# Side-chain edits at the interface between a minibinder and a TetR family regulator

The target was a TetR family transcriptional regulator from Bacillales.

Target sequence: MYIVRDNFPVQSFASSMSSASKGAPSFHNKFIAFLIEEFKDEMDKVKNKGLSEDVIVKFAANAYVGVLVSWLKEGMPSSPDIMAKELGILLERIV

Starting minibinder sequence: MSEDEAFEKLKEIIKKHKKIFKENYGSSFGALQFLAKEIAGDEGEEDVESLSKEEREIILSLL

The two are predicted to dock like this:
Amino acid sequence: MYIVRDNFPVQSFASSMSSASKGAPSFHNKFIAFLIEEFKDEMDKVKNKGLSEDVIVKFAANAYVGVLVSWLKEGMPSSPDIMAKELGILLERIV
Amino acid sequence: MSEDEAFEKLKEIIKKHKKIFKENYGSSFGALQFLAKEIAGDEGEEDVESLSKEEREIILSLL
């Protein structure tokens, strides 16, 4: 039985994630690599003059995933709309 | 459904949002907000197909 996402219990989701290291290492690397390439495409070269572009996009990609995963593990304490907007603003300020 | 298929769909969705944002606003950074919304299971824009529940659950299990 699929539980409709709008009514999905946060505790059930957290329990399913707690018993082992979640995610395969190769997927994590693929996801980070995808974000790095997307951020390189959007890089504001004037704003980031004097900084390594490679370091900036790696920083942003890892921070993005870290914040997203943390938010999911906490049971989505803010709405998805708010989280998405805040992550978008942070990315625009950093990249 | 495979893990690779779910991930390819997510990438496709985000690229579509980026194209729309770039065309309308000259920048596509705002489209990256839909990455978090897709993973969280929130409904996206009507012009872009969202992840299925199965696709989202696969991606969540890998994060």

All structures and binding outcomes described here were predicted by computation rather than measured.

## The binder's helices and the surface around target F39

The first design, I14A+A40S+S52N+S61G, was predicted to bind less tightly than the starting minibinder, which remained the working design. Binder I14 had rested against target F34, a contact that alanine lacked. Binder A40 had met target W71 and P80, whereas serine kept only P80, and the pose shifted. Binder positions 52 and 61 made no stable contact before or after. Lost nonpolar packing was a plausible cause, although no edit was tested alone.

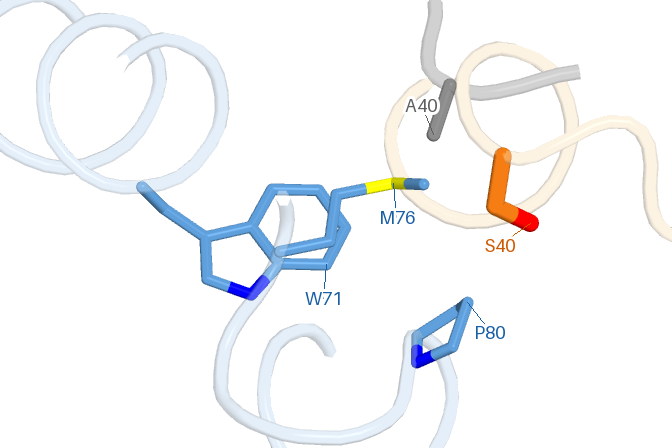
The A40S edit near target W71, M76 and P80, with the old side chain in gray, the new one in orange and target residues in blue. These views use one predicted model apiece and draw its polar contacts as dashes; some don't hold up in repeat predictions, and the text doesn't count them.

E54M was computed to be an affinity-neutral change and was not kept. Neither glutamate nor methionine at this position in the binder's third helix held a steady contact with the target. The binder adopted a different pose, which the local contacts did not explain.

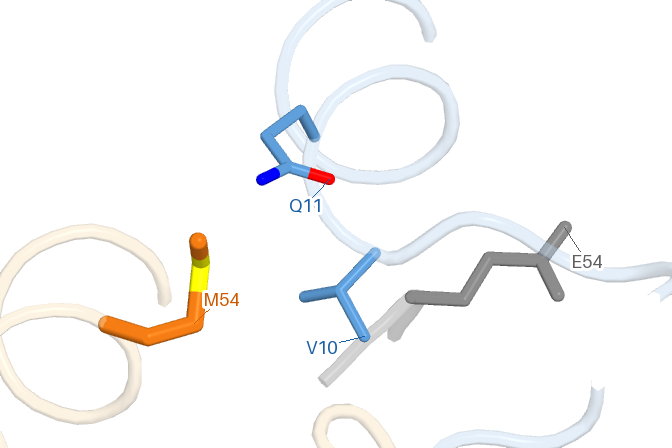
The E54M edit with target V10 and Q11, the old binder superimposed on the new pose.

The predicted effect of I14V+E57A+L63E on binding was negative, and the working design stood. No reliable pose emerged, so only the former contacts offered clues. Binder I14 had touched target F34, the terminal L63 had lain against target F27 and F31, and binder E57 had had no regular partner. Shortening one nonpolar side chain and giving another a charge may have weakened the cover of these aromatic rings.

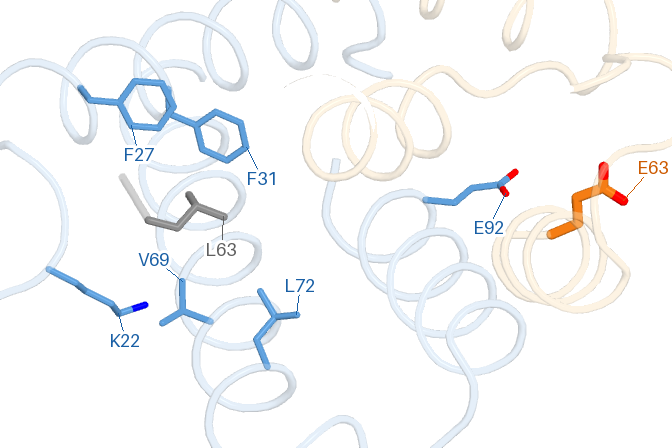
The L63E edit overlaid on the earlier pose, with target residues including F27, F31, V69 and L72.

With S28L, the modelled grip on the target tightened greatly, and this became the working design. Serine, at the start of the binder's second helix, had hydrogen-bonded to target E42. Leucine instead lay against target E38, F39 and E42, probably burying more nonpolar surface on the ring and the carbon stems of the glutamates. The pose also shifted: binder A6 reached target F27 and binder L10 reached target F27 and F31, while binder K18 lost its hydrogen bond to the backbone of target E38.

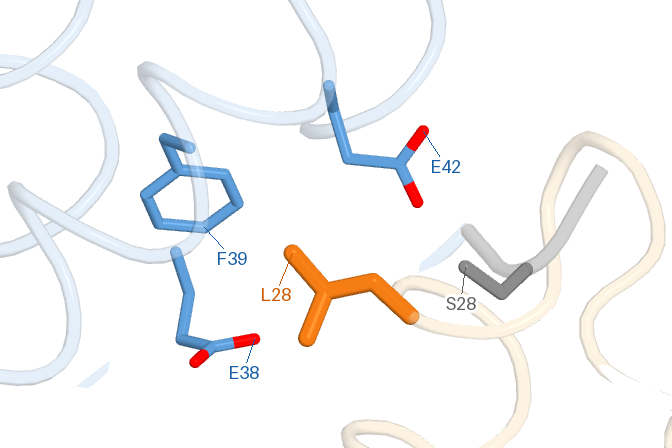
The S28L edit beside target E38, F39 and E42.

The E3P+L32V+E43S+L62F design was predicted to bind far less tightly than the working design and was discarded. Binder L32, in the second helix, had contacted target F39, Y64 and L91. In a shifted pose, valine kept Y64 but exchanged the others for target A84 and L87. Proline removed the hydrogen bond from binder position 3 to target S26, binder F62 still met target F27, and position 43 stayed out of contact. A shorter, β-branched residue may have fitted position 32 poorly, though its share of the loss was unresolved.

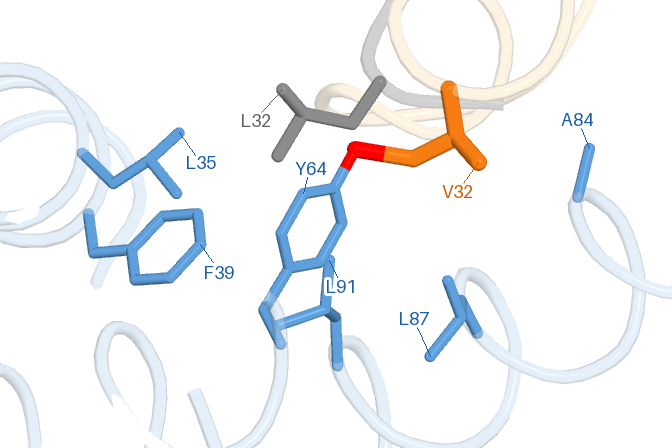
The L32V edit among target L35, F39, Y64, A84, L87 and L91.

G26S+L28F+F29L+A40S was a strongly affinity-reducing change in the predictions and was not carried forward. The binder sat differently on the target. Its F29 had covered target F39, L91, E92 and V95, whereas L29 lay by target L68, W71 and P80. Binder F28 left target F39 and E42 for F34, L35 and Y64, binder S26 reached target A84, and binder S40 lost target W71 and P80. So broad a rearrangement could not be traced to one edit.

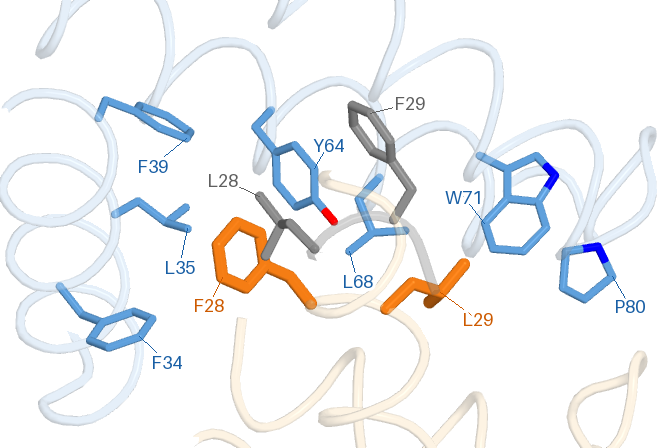
The F29L and L28F edits with target residues including F34, F39, Y64 and W71, the old binder superimposed on the new pose.

## The target's aromatic patch and the rim around P80

The computed effect of L10V+I20K+G30Y+L60I on binding was positive, and all four edits entered the working design. Binder V10 retained target F27 and F31, and binder I60 retained target L72, so both sites stayed nonpolar. Binder positions 20 and 30 had no lasting contact in either form. Elsewhere, binder Q33 gained target K85 and binder L35 gained target F31 and Y64, while binder A36 lost target L68. The second helix may have seated better, but no single edit could be credited.

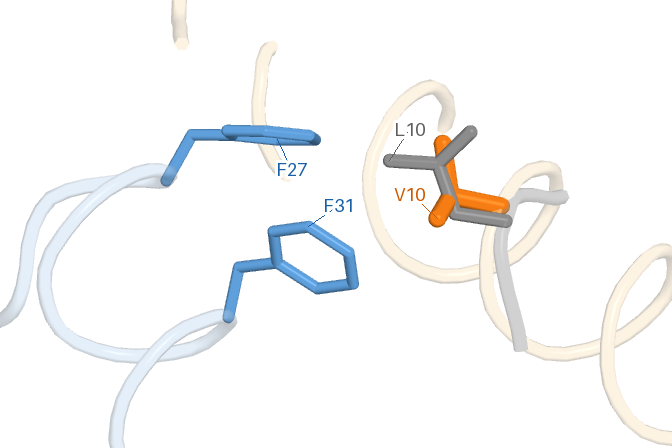
The L10V edit against target F27 and F31.

The predicted grip of the D4E design neither tightened nor loosened, so aspartate was retained. Binder D4, in the first helix, had formed a salt bridge with target K30, which the longer glutamate only grazed. That bridge apparently contributed little, as is common for charge pairs exposed to water.

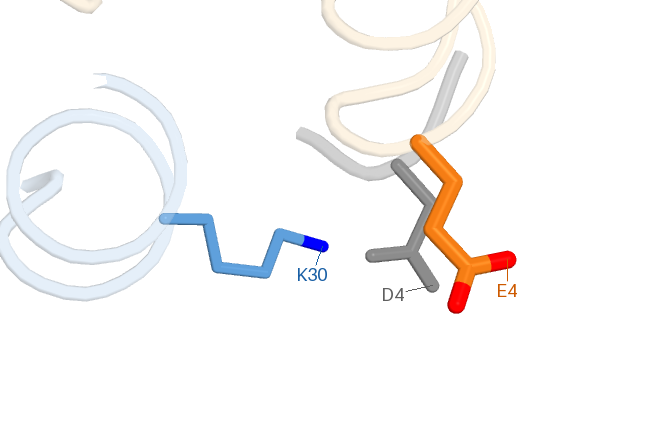
The D4E edit beside target K30.

The H17Y+D42E+E43P design was predicted to form a tighter complex and became the working design. Binder D42, in the loop after the second helix, had touched target P80 while lying near the like charge of target D81. Glutamate kept the P80 contact without that close approach. Binder positions 17 and 43 held no steady contact before or after, and binder L35 lost target Y64. Reduced repulsion and a loop stiffened by proline were both possible explanations, which this design could not separate.

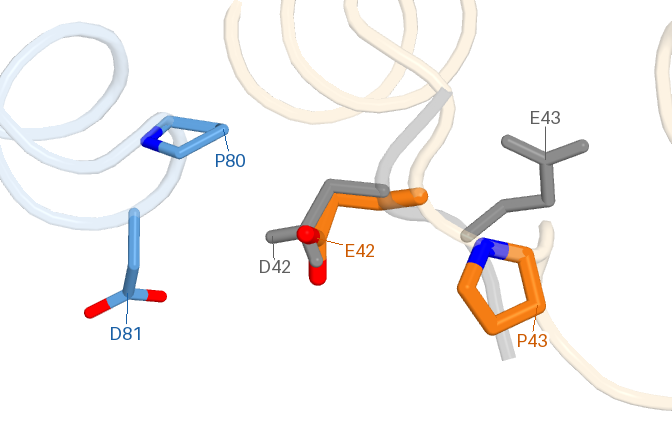
The D42E and E43P edits near target P80 and D81.

## The second helix and its flanking contacts

K18H+S27K+F29R+L35Y was predicted to reduce affinity sharply and was set aside. The variant could not be placed on the target with confidence. Previously, binder K18 had paired with target E38, binder S27 had brushed target E42, and binder L35 had met target F31. Binder F29 had lain among target F39, E42, L91, E92 and V95. Arginine may have suited that partly hydrophobic site poorly despite the nearby acids, although the other edits could also have contributed.

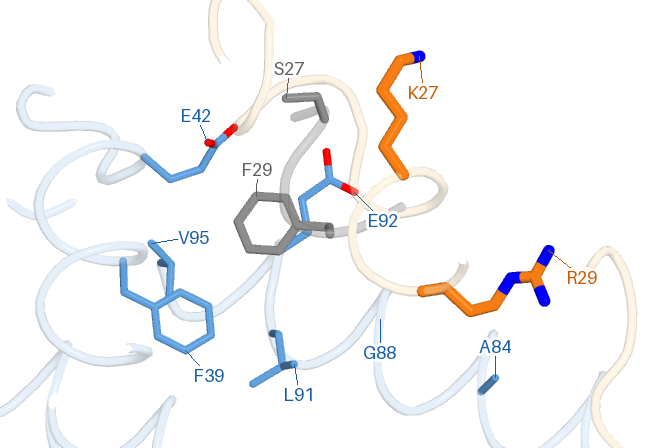
The F29R and S27K edits overlaid on the earlier pose, with target residues including F39, E42, L91, E92 and V95.

The modelled effect of E3K+A36S+A40E+L62M on binding was strongly negative, leaving the working design unchanged. The backbone of binder A36 had hydrogen-bonded to target Y64, and binder A40 had fitted against target W71 and P80. The pose changed, and neither replacement held a contact. Binder K3 only skimmed target F27, while binder M62 still packed against it. This face of the second helix may have had little room for larger, polar side chains.

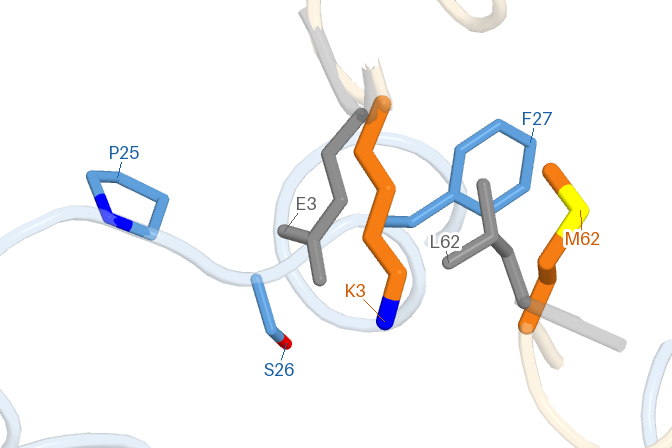
The L62M and E3K edits near target P25, S26 and F27.

With V10T+K18R+G26Y+F29L, the predicted grip stayed about the same, and the edits were not adopted. Binder T10 kept target F27 and F31, binder R18 bridged to target E42 as well as E38, and binder Y26 lay against target E42 and E92. Binder L29 lost target V95 but held F39, L91 and E92. Leucine could therefore occupy this site, suggesting that F29L alone had not dictated the earlier rearrangement. Gains and losses may also have cancelled here.

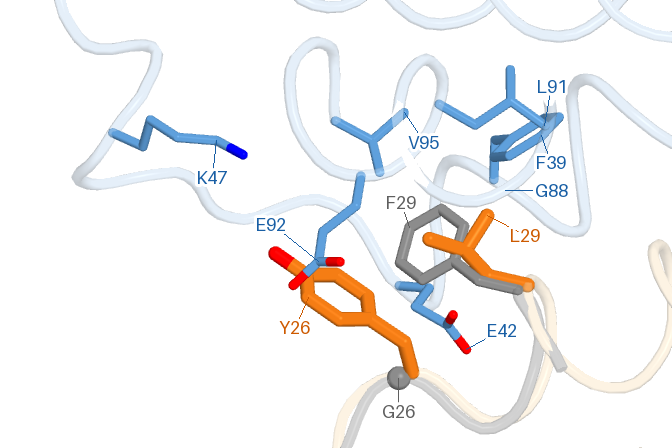
The F29L and G26Y edits with target residues including F39, E42, L91, E92 and V95.

The I60M design was expected to bind about as tightly as the working design, which kept its isoleucine. Both side chains reached target L72 from the binder's third helix, and binder A36 regained target L68. Since leucine had made the same L72 contact, the site seemed to accept several nonpolar shapes.

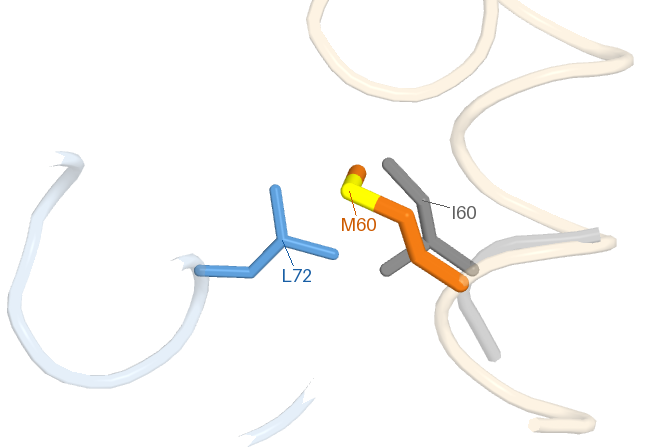
The I60M edit beside target L72.

G26H+F29Y+Q33Y+L62I was computed to be a strongly affinity-reducing change and was dropped. In a new pose, binder Y29 lay by target W71, M76 and P80, away from the F39 site. Binder H26 hydrogen-bonded to target D81, and binder Y33 lost the contacts glutamine had made with target A84, K85 and G88. Binder I62 stayed on target F27. A hydroxyl at position 29 or a bulky ring at 33 might have disfavored the previous arrangement.

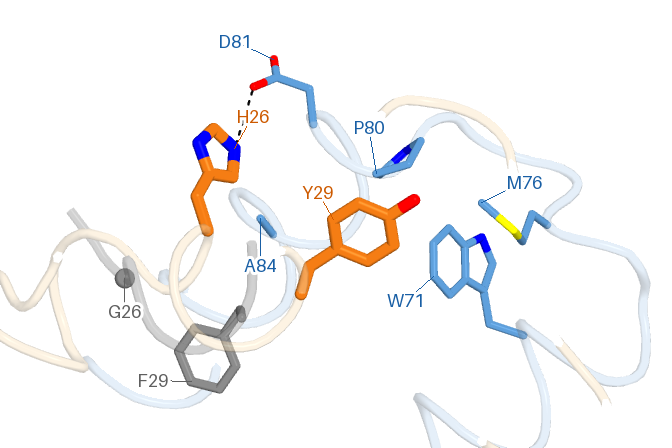
The F29Y and G26H edits with target W71, M76, P80, D81 and A84, the old binder superimposed on the new pose.

## Contacts around target F27 and F31

The predicted effect of F7H+L28H+A36G on binding was strongly negative, and the working design was retained. Binder F7, in the first helix, had spanned target F27, K30, F31 and F34, but histidine reached only F27 and K30. Binder H28 hydrogen-bonded to target E42 and lost E38 and F39, much like the original serine. Binder G36 made only glancing contact with target Y64. Lost hydrophobic packing was a likely cause, perhaps compounded by glycine destabilizing the helix.

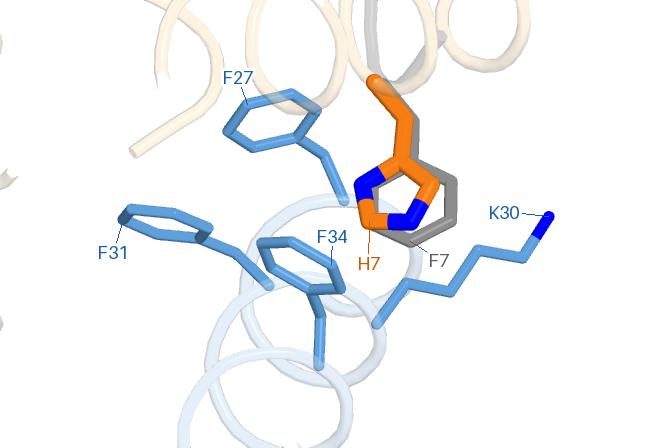
The F7H edit among target F27, K30, F31 and F34.

The modelled grip of the E3M+S27H+F29R+L35M design loosened greatly, and it was not kept. The binder lay differently, with its R29 leaving the target F39 site to form a salt bridge with target D81. Binder M35 moved from target F31 to F27, binder H27 hydrogen-bonded to target Y64, and binder M3 met target M17 and F27. The result again suggested that a charge fitted the original site of binder F29 poorly, although arginine was never tested alone.

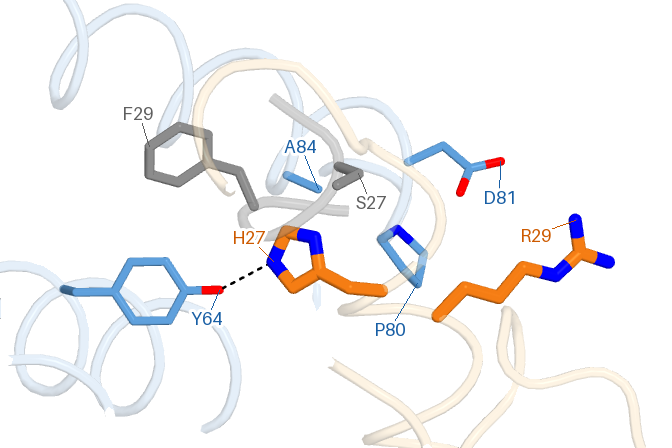
The F29R and S27H edits with target Y64, P80, D81 and A84, the old binder superimposed on the new pose.

The E3N+L35Q+A40I+E42D design was predicted to bind far less tightly than the working design and was rejected. In an altered pose, binder Q35 lost target F31, and binder I40 and D42 left target P80 and merely brushed target R5. Binder N3 contacted target G23 and F27. Polarity at position 35 and bulk at 40 may have unseated the second helix, while the part played by restoring aspartate at 42 remained unclear.

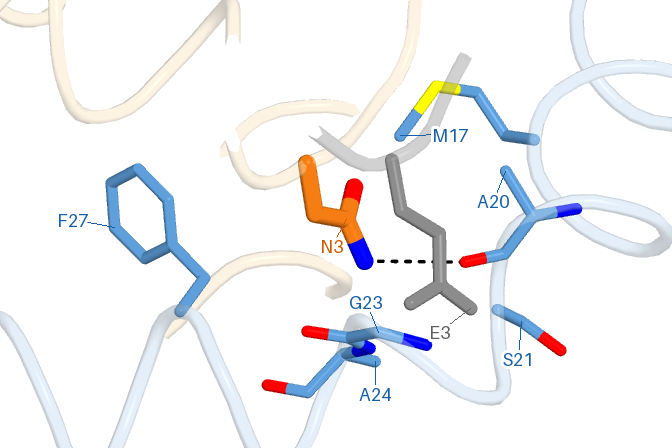
The E3N edit with target residues including G23, A24 and F27, the old binder superimposed on the new pose.

## The interface as a whole

The best design combined S28L, L10V+I20K+G30Y+L60I and H17Y+D42E+E43P. It had a confidently modelled interface and was predicted to bind far more tightly than the starting minibinder.

Final sequence: MSEDEAFEKVKEIIKKYKKKFKENYGSLFYALQFLAKEIAGEPGEEDVESLSKEEREIIISLL

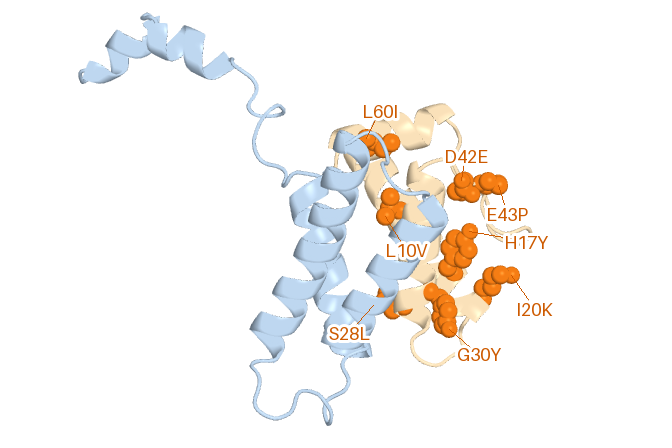
The whole final complex, with the target in pale blue, the binder in pale orange and side chains that differ from the start as orange spheres.

The predictions favored a binder that covered the target's hydrophobic surfaces with well-fitted nonpolar side chains. The clearest preference, and the only gain isolated to one edit, was for leucine at binder position 28 against target E38, F39 and E42. Binder F29 and L32 extended this cluster toward target L91, V95 and Y64. Binder F7, V10, I14, L35, L62 and L63 covered the aromatic patch formed by target F27, F31 and F34. Alanines at binder positions 36 and 40 appeared to let the second helix lie close to target Y64, W71 and P80.

The edges allowed more variety. Binder position 60 accepted isoleucine or methionine against target L72, and the salt bridge from binder position 4 seemed dispensable. The favored design kept binder K18 and K37 opposite target E38 and D81, with its own E42 clear of target D81.

On the evidence of combined edits, the predictions argued against arginine or tyrosine at binder position 29, histidine at 7 or 28, phenylalanine at 28, shorter side chains at 14 or 32, a charge at 63, and replacement of binder L35, A36 or A40. New hydrogen bonds or salt bridges did not rescue predicted binding in designs that gave up the central nonpolar packing.